# Fitting a minibinder to a LytTR family protein

How can a helical binder cover greasy side chains while also satisfying the polar groups among them? That is the problem at this site on a LytTR family DNA-binding domain-containing protein from Paenibacillus, where hydrophobic strands and a tryptophan-bearing helix lie beside exposed backbone, glutamines and a charged loop.

Target sequence: MEIYGVGASADGKDIQKFDLMEDVEYIKVRNKIPVFHTTKGVFYQVVTLKQLEAWLYPYGFRKLDKTNLVNIAKITKVDYENRLVYFENGSYTTVSIYKLPELKKMLEERDDIL

Starting 80-residue minibinder: SRKELITRAQIKANKEGRELAKEYGLNPGKYAFMFGNLVLEILKENPDATEKEVEKEHPKRAEKLLKEMLKEKEEKEKKQ

This is the structural model for those sequences.
């Protein structure tokens, strides 16, 4: 699904198109606004994380910590000691201690399908 | 400023999509997002558009989403 987001430019003219399922690695709230961390850059949209979670759950997005929503298919590595999940470009976000067992199960299921 | 224009226009569009989805018994977050996304599409294609020009163009672009919402509403009603 192709969508638009606003980049970091001060003039607000840096509007870019990206694919929600293919390009988005994780979403994290910053200053009460969801920020989309993608392979094409960092973009924002005016929407709530709760609304995104309810919508994107069937597409493999999961809440791993208080303020994020993570595309499980895009995780390349997990640092269990520090509770971090990594993506191909080296970006990362957190996973709460209570979500670690569920994360392990999701990654096993993902990897068995491949 | 342009950032303020984008924010106001997206909030208005998000409200429209959310309210219509609630009326139809559909996912409010999906359609709030999708209606707001059209604002960015308009501004990508016309970077110098005023807030009034965005408001005039948005309903024209929303026709596709409205058709999709009506289809989803009808399918949900058939399952009831």
């Amino acid at each position: 699904m192709e969508i638009y987001g606003v980049g970091a430019s001060a003039d607000g003219k840096d509007i870019q198109k990206f694919d929600l399922m293919e390009d988005v690695e994780y979403i994290k709230v910053r200053n009460k606004i969801p920020v989309f961390h993608t392979t094409k850059g960092v973009f924002y949209q005016v929407v709530t994380l709760k609304q995104l979670e309810a919508w994107l759950y069937p597409y493999g997005f999961r809440k791993l910590d208080k303020t994020n929503l993570v595309n499980i298919a895009k995780i390349t590595k997990v640092d269990y000691e520090n509770r971090l999940v990594y993506f191909e470009n080296g970006s990362y976000t957190t996973v709460s201690i209570y979500k670690l067992p569920e994360l392990k199960k999701m990654l096993e299921e993902r990897d068995d399908i491949l | 400023s342009r950032k303020e224009l984008i924010t106001r226009a997206q909030i208005k569009a998000n409200k429209e999509g959310r309210e219509l989805a609630k009326e139809y018994g559909l996912n409010p977050g999906k359609y709030a997002f999708m209606f707001g996304n059209l604002v960015l599409e308009i501004l990508k294609e016309n970077p110098d558009a005023t807030e009034k020009e965005v408001e005039k163009e948005h309903p024209k672009r929303a026709e596709k989403l409205l058709k999709e919402m009506l289809k989803e509403k009808e399918e949900k009603e058939k399952k009831q």

All structures and binding outcomes here are predictions, untested by experiment. Each mutant is made from the best design so far, and its substitutions carry forward only if it improves on that design.

## 1. K30R+N37V

How does K30R+N37V change binding? It erodes predicted binding.

In the binder's second helix, K30 rests on target W55, while N37 touches target I3 and hydrogen-bonds to Q45 and the Y4 backbone. Valine's side chain cannot make those bonds, a plausible cause, but the mutant has no reliable bound model and neither substitution is isolated.

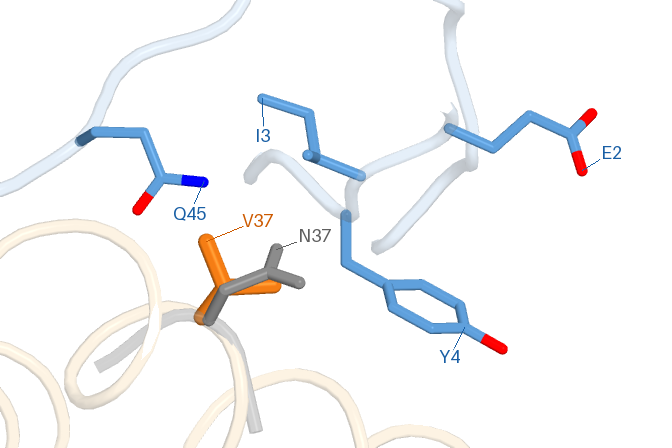
N37V, old side chain gray and new orange, with target I3, Y4 and Q45 in blue. Each close-up shows one of several predicted models, with close polar atoms joined by dashes; some don't hold up in repeat predictions, and the text doesn't count them.

## 2. F33M

How is binding affected by F33M? It isn't, really, in the prediction.

Binder F33, in the second helix, nestles among target I3, F36, Q45, V47, L52 and W55. Methionine reaches all but V47, suggesting that a flexible nonpolar chain can replace the ring.

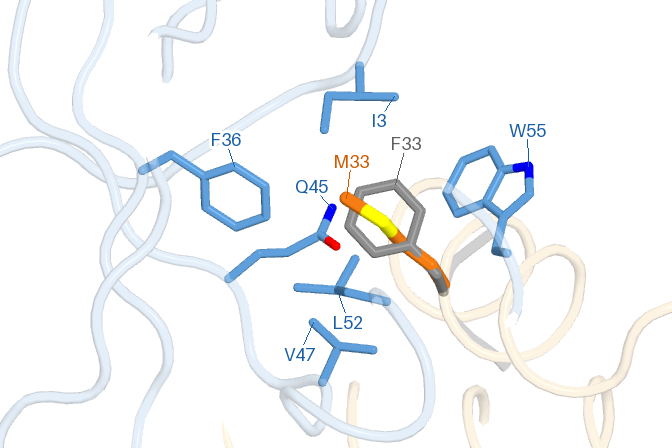
F33M among target I3, F36, V47, L52 and W55.

## 3. I6M+K30H

Does I6M+K30H help or hurt? Neither, as modelled.

In the binder's first helix, methionine keeps isoleucine's contact with target V6 and adds G12. Histidine leans on target W55 as lysine did. Both appear to preserve the existing packing.

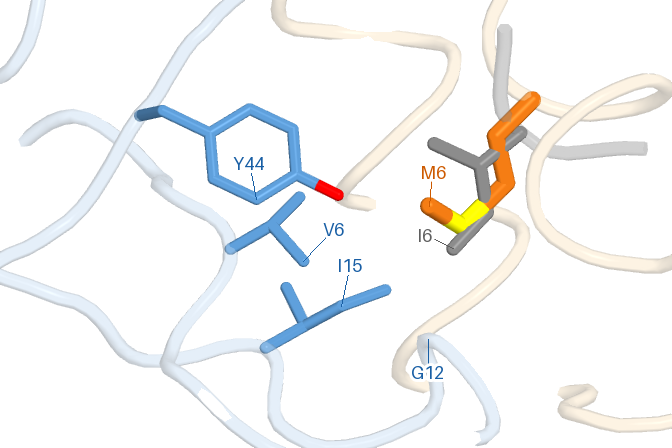
I6M with target V6, G12, I15 and Y44.

## 4. R2Q

Does R2Q make the binder stickier? No, it is predicted to be about equally sticky.

Binder R2 lies along the target's D11–K13 loop, hydrogen-bonding to the G12 backbone. Glutamine touches only K13, but binder K3 gains a bond to the target's A10 backbone, which may compensate.

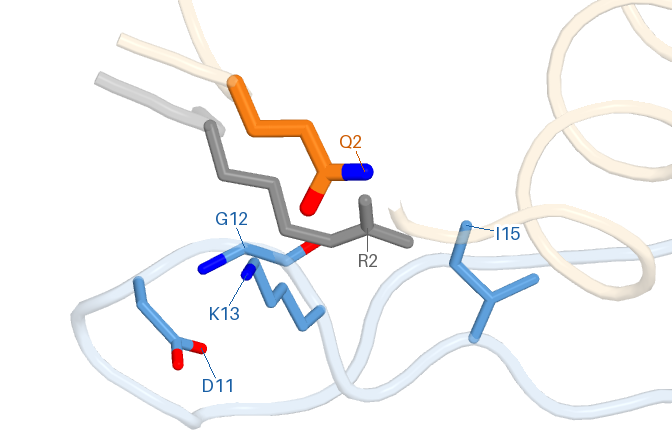
R2Q beside target D11, G12 and K13.

## 5. R2W+I6A

Is binding lost with R2W+I6A? No, predicted binding is preserved.

Tryptophan covers target G12, K13 and I15 without arginine's hydrogen bond, and alanine lets go of target V6. Binder K3 loses target A10, and binder N37 its bond to target Q45. The ring's packing may offset these losses.

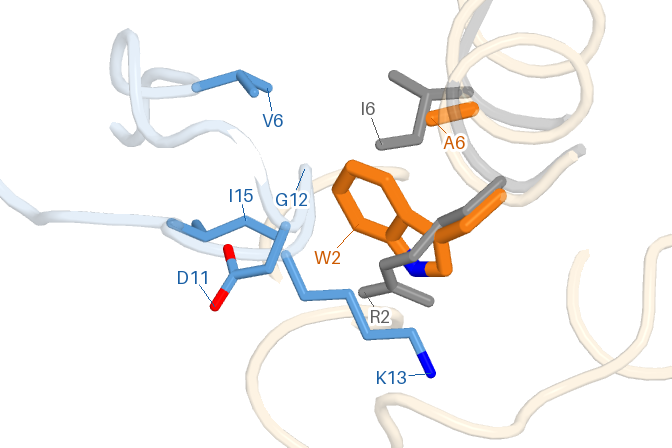
R2W+I6A with target V6, G12, K13 and I15.

## 6. E41V+K44G

After E41V+K44G, does the binder bind more or less avidly? Less avidly, the prediction suggests.

Late in the second helix, E41 and K44 both touch target Y4, and K44 also contacts target I15 and bonds to its backbone. This mutant cannot be placed with confidence. Valine and especially glycine favor helices less, so either may unsettle this segment.

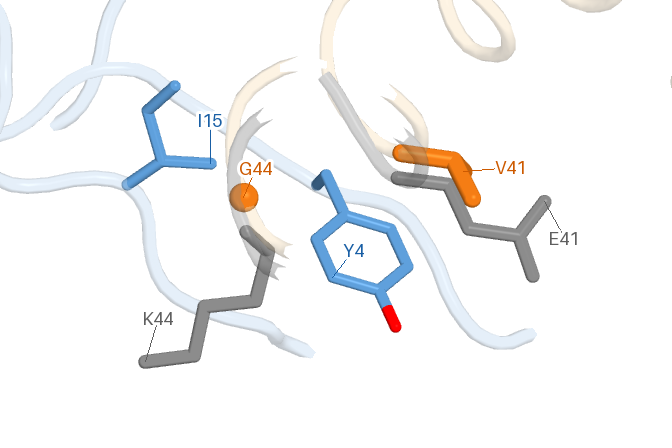
E41V+K44G beside target Y4 and I15.

## 7. Q10Y+N14Q

What does Q10Y+N14Q do to binding? It weakens modelled binding.

In the first helix, Q10 hydrogen-bonds to target Q45 and rests against V46, while binder N14 grazes target V46 and V47. Tyrosine may be too bulky here, but with paired substitutions and no dependable complex, the cause stays open.

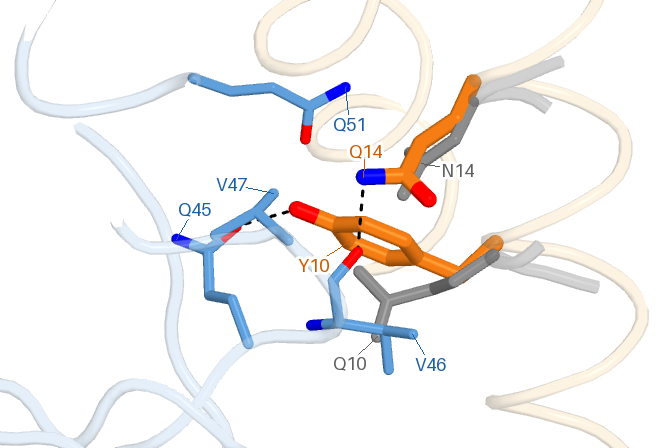
Q10Y+N14Q with target Q45, V46, V47 and Q51.

## 8. F33Y

How is binding affected by F33Y? Negatively, by prediction.

Tyrosine adds only a hydroxyl to the ring in the target's largely hydrophobic pocket, yet no convincing bound arrangement emerges. Since methionine is tolerated, the likely trouble is burying a polar group at the tip of a rigid ring.

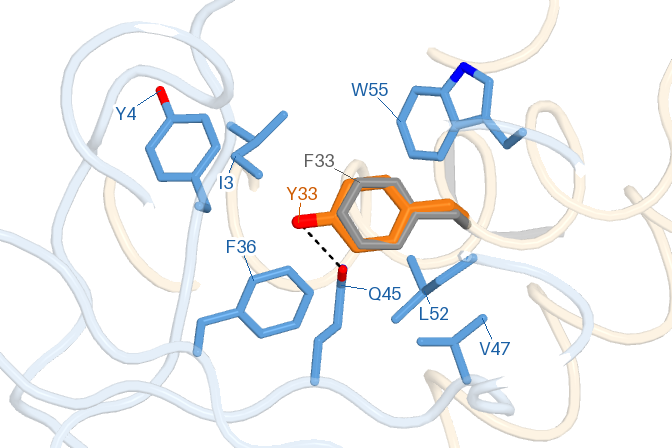
F33Y among target I3, F36, Q45, L52 and W55.

## 9. G29A+K44A

Does G29A+K44A help or hurt? It helps predicted binding, and this mutant becomes the best design so far.

In the second helix, G29 only brushes target Q51, whereas alanine meets Q51, A54 and W55. Binder A44 gives up lysine's hydrogen bond but still touches target Y4 and I15. Binder L43 and P47 now reach target I15 and K13 respectively, while binder R2 and K3 lose some loop contact. Closer packing and a steadier helix may both contribute, though neither substitution can be credited alone.

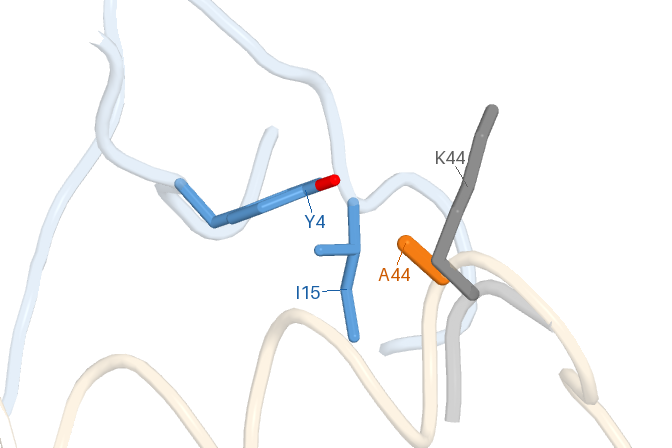
K44A beside target Y4 and I15.

## 10. N37L

Does N37L make the binder stickier? No, it is predicted to be far less sticky.

Leucine is close to asparagine in size but cannot replace its hydrogen bonds to target Q45 and the Y4 backbone, and no trustworthy complex results. Together with the earlier valine mutant, this suggests a need for polarity here.

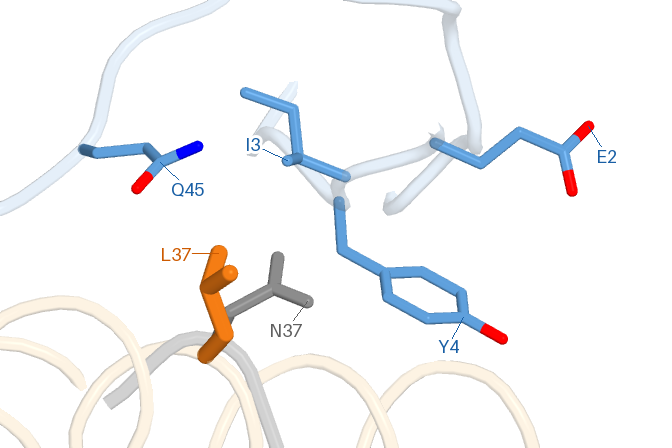
N37L with target I3, Y4 and Q45.

## 11. M34T+E41Q

Is binding lost with M34T+E41Q? No, computed binding holds.

In the best design so far, second-helix M34 touches target W55; threonine merely skims target M1. Binder Q41 keeps glutamate's contact with target Y4. Neither methionine's bulk nor glutamate's charge seems essential.

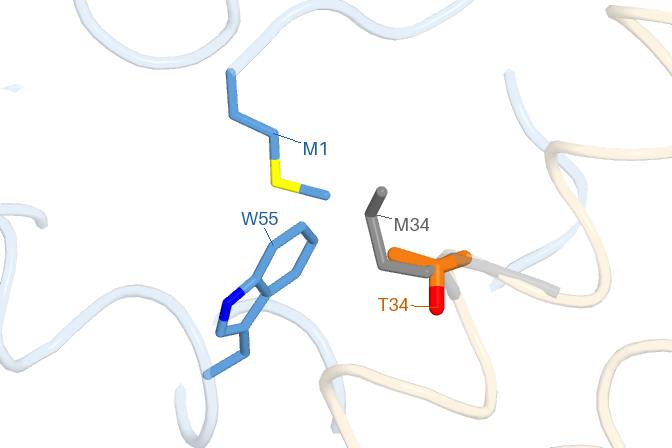
M34T with target M1 and W55.

## 12. Q10K

After Q10K, is binding more or less avid? Apparently neither; predicted binding looks unchanged.

Lysine retains the hydrogen bond to target Q45 and contact with V46, but loses the bond to the V46 backbone. New bonds from binder R18 and the A29 backbone to target Q51 may balance this.

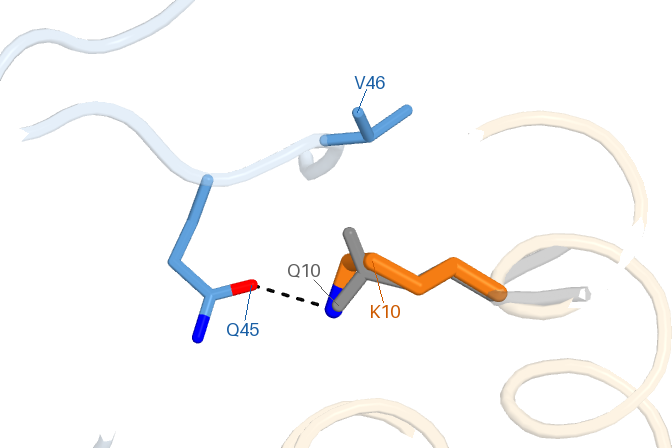
Q10K beside target Q45 and V46.

## 13. A44S

How does A44S change binding? It leaves modelled binding about as it is.

Serine sits against target Y4 and I15 just as alanine does, probably because it needs little extra room.

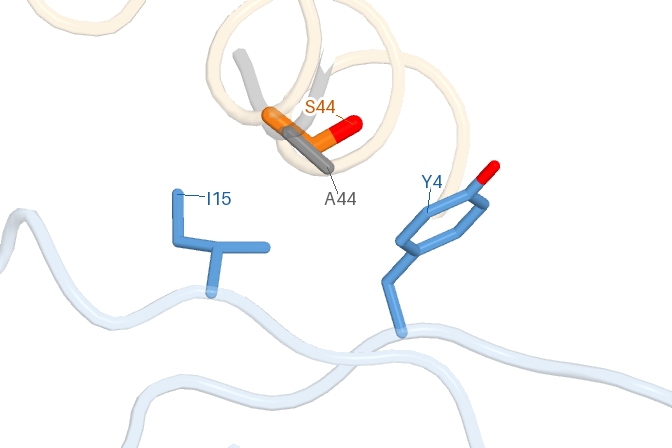
A44S beside target Y4 and I15.

## 14. A44I

How is binding affected by A44I? Very negatively, according to the prediction.

Isoleucine still touches target Y4 and I15. Despite some gains elsewhere, binder N37 loses its bond to target Q45, binder L40 its packing there, and binder Q10 its bond to the target's V46 backbone. Long, flexible lysine fits at position 44, so branching near the backbone may be what shifts the helix.

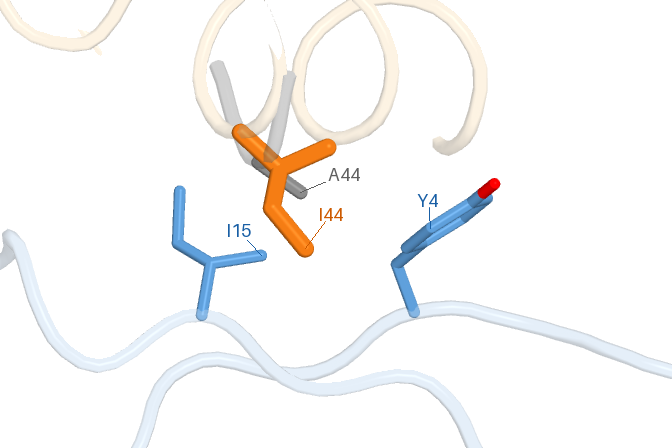
A44I beside target Y4 and I15.

## 15. R2D

Does R2D help or hurt? It hurts predicted binding.

Arginine lies against target D11 and G12, while aspartate scarcely reaches D11. Binder Q10, L43 and P47 also lose contacts. Because neutral replacements are tolerated in earlier mutants, repulsion from target D11 is a reasonable inference.

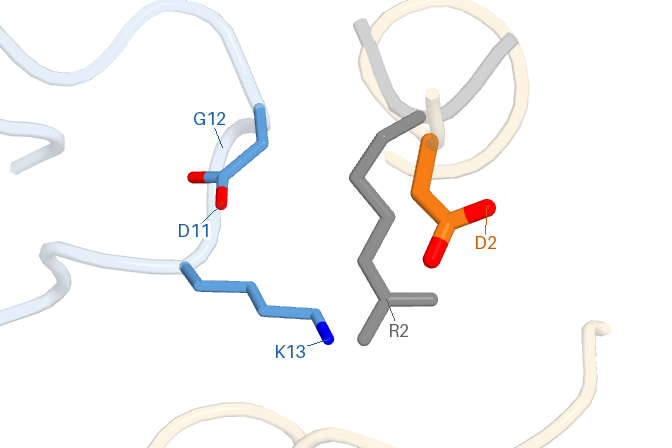
R2D beside target D11, G12 and K13.

## 16. N14L+L43M

Does N14L+L43M make the binder stickier? No, about equally sticky, as modelled.

Leucine trades asparagine's hydrogen bond to the target's V46 backbone for packing against V47. Methionine largely withdraws from target I15, while binder I6 picks up target V6. The gains and losses seem to cancel.

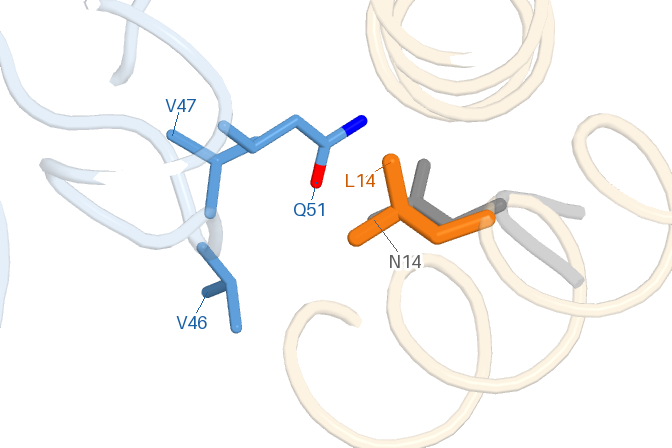
N14L with target V46, V47 and Q51.

## 17. N27F

Is binding lost with N27F? No, predicted binding rises sharply, making this the best design so far.

In the loop preceding the binder's second helix, N27 hardly meets target A54 and W55. Phenylalanine settles against W55, plausibly shielding more of its aromatic surface from water. Binder K3 and I6 also gain contacts with target G12 and V6 respectively, though binder P47 leaves target K13.

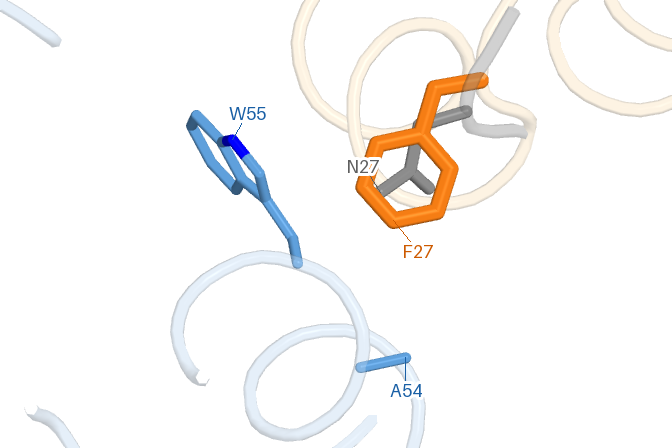
N27F beside target A54 and W55.

## 18. R2Y+A29Y

After R2Y+A29Y, does the binder bind more or less avidly? Far less avidly, the prediction suggests.

Binder Y2 touches target G12 and K13 instead of D11 and G12. Binder Y29 contacts target Q51 and A54, but loses alanine's W55 contact and backbone bond to Q51; binder N14 also loses its bond to Q51. Position 2 accepts tryptophan in an earlier mutant, so crowding at 29 is the likelier, though unisolated, cause.

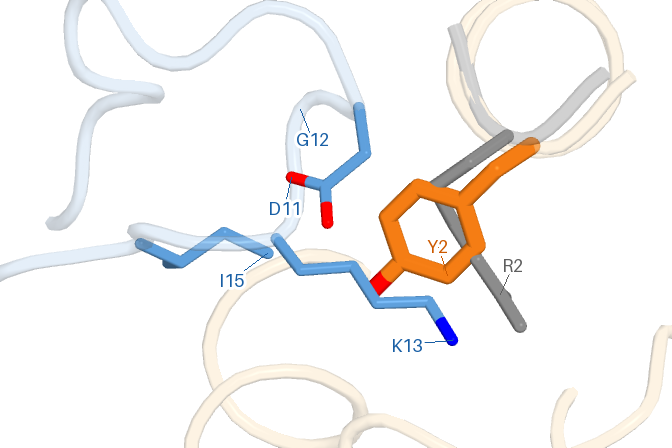
R2Y with target D11, G12, K13 and I15.

## 19. F35Y

How does F35Y change binding? It boosts predicted binding, and the substitution is kept.

Neither ring at this second-helix position makes lasting contact with the target, and binder R2 loses its contact with target D11. The contacts do not explain the gain.

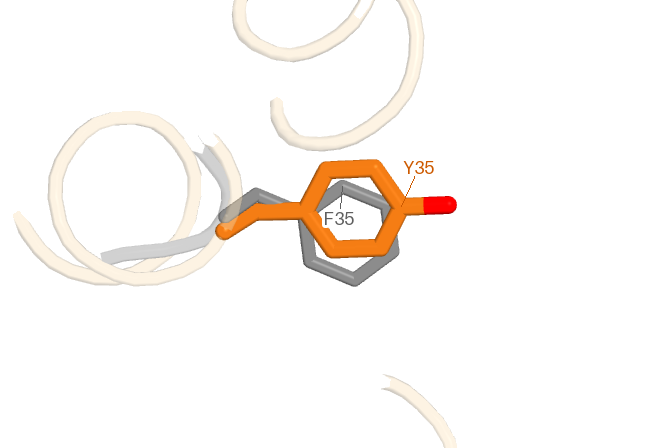
F35Y, with no target residue close enough to draw.

## The resulting design

The best design overall carries N27F+G29A+F35Y+K44A and is predicted to bind far better than the start, with a confidently modelled interface.

Final sequence: SRKELITRAQIKANKEGRELAKEYGLFPAKYAFMYGNLVLEILAENPDATEKEVEKEHPKRAEKLLKEMLKEKEEKEKKQ

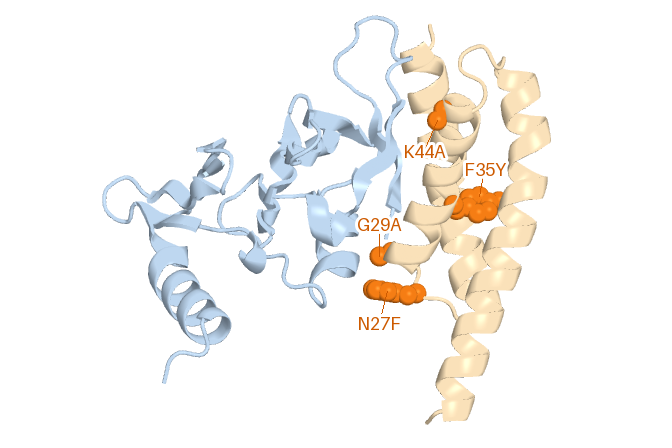
The final complex, target pale blue and binder pale orange, with substituted side chains as orange spheres.

## What this target wants from a binder

The predictions favor a nonpolar side chain, phenylalanine or methionine, at binder position 33, beside a hydrogen-bonding asparagine at 37. Binder L40, never varied, covers the target's neighboring strands, and position 10 suits glutamine or lysine, both able to bond to target Q45.

Around target W55, they favor phenylalanine at binder position 27 and, on evidence from paired substitutions, a small alanine at 29. Alanine or serine suits position 44, against target Y4 and I15. Tyrosine is preferred at 35 for unexplained reasons.

The predictions argue against tyrosine at binder position 33, aliphatic residues at 37, isoleucine at 44 and aspartate at 2. Less certainly, they also disfavor bulky rings at 10 and 29, and valine at 41 combined with glycine at 44.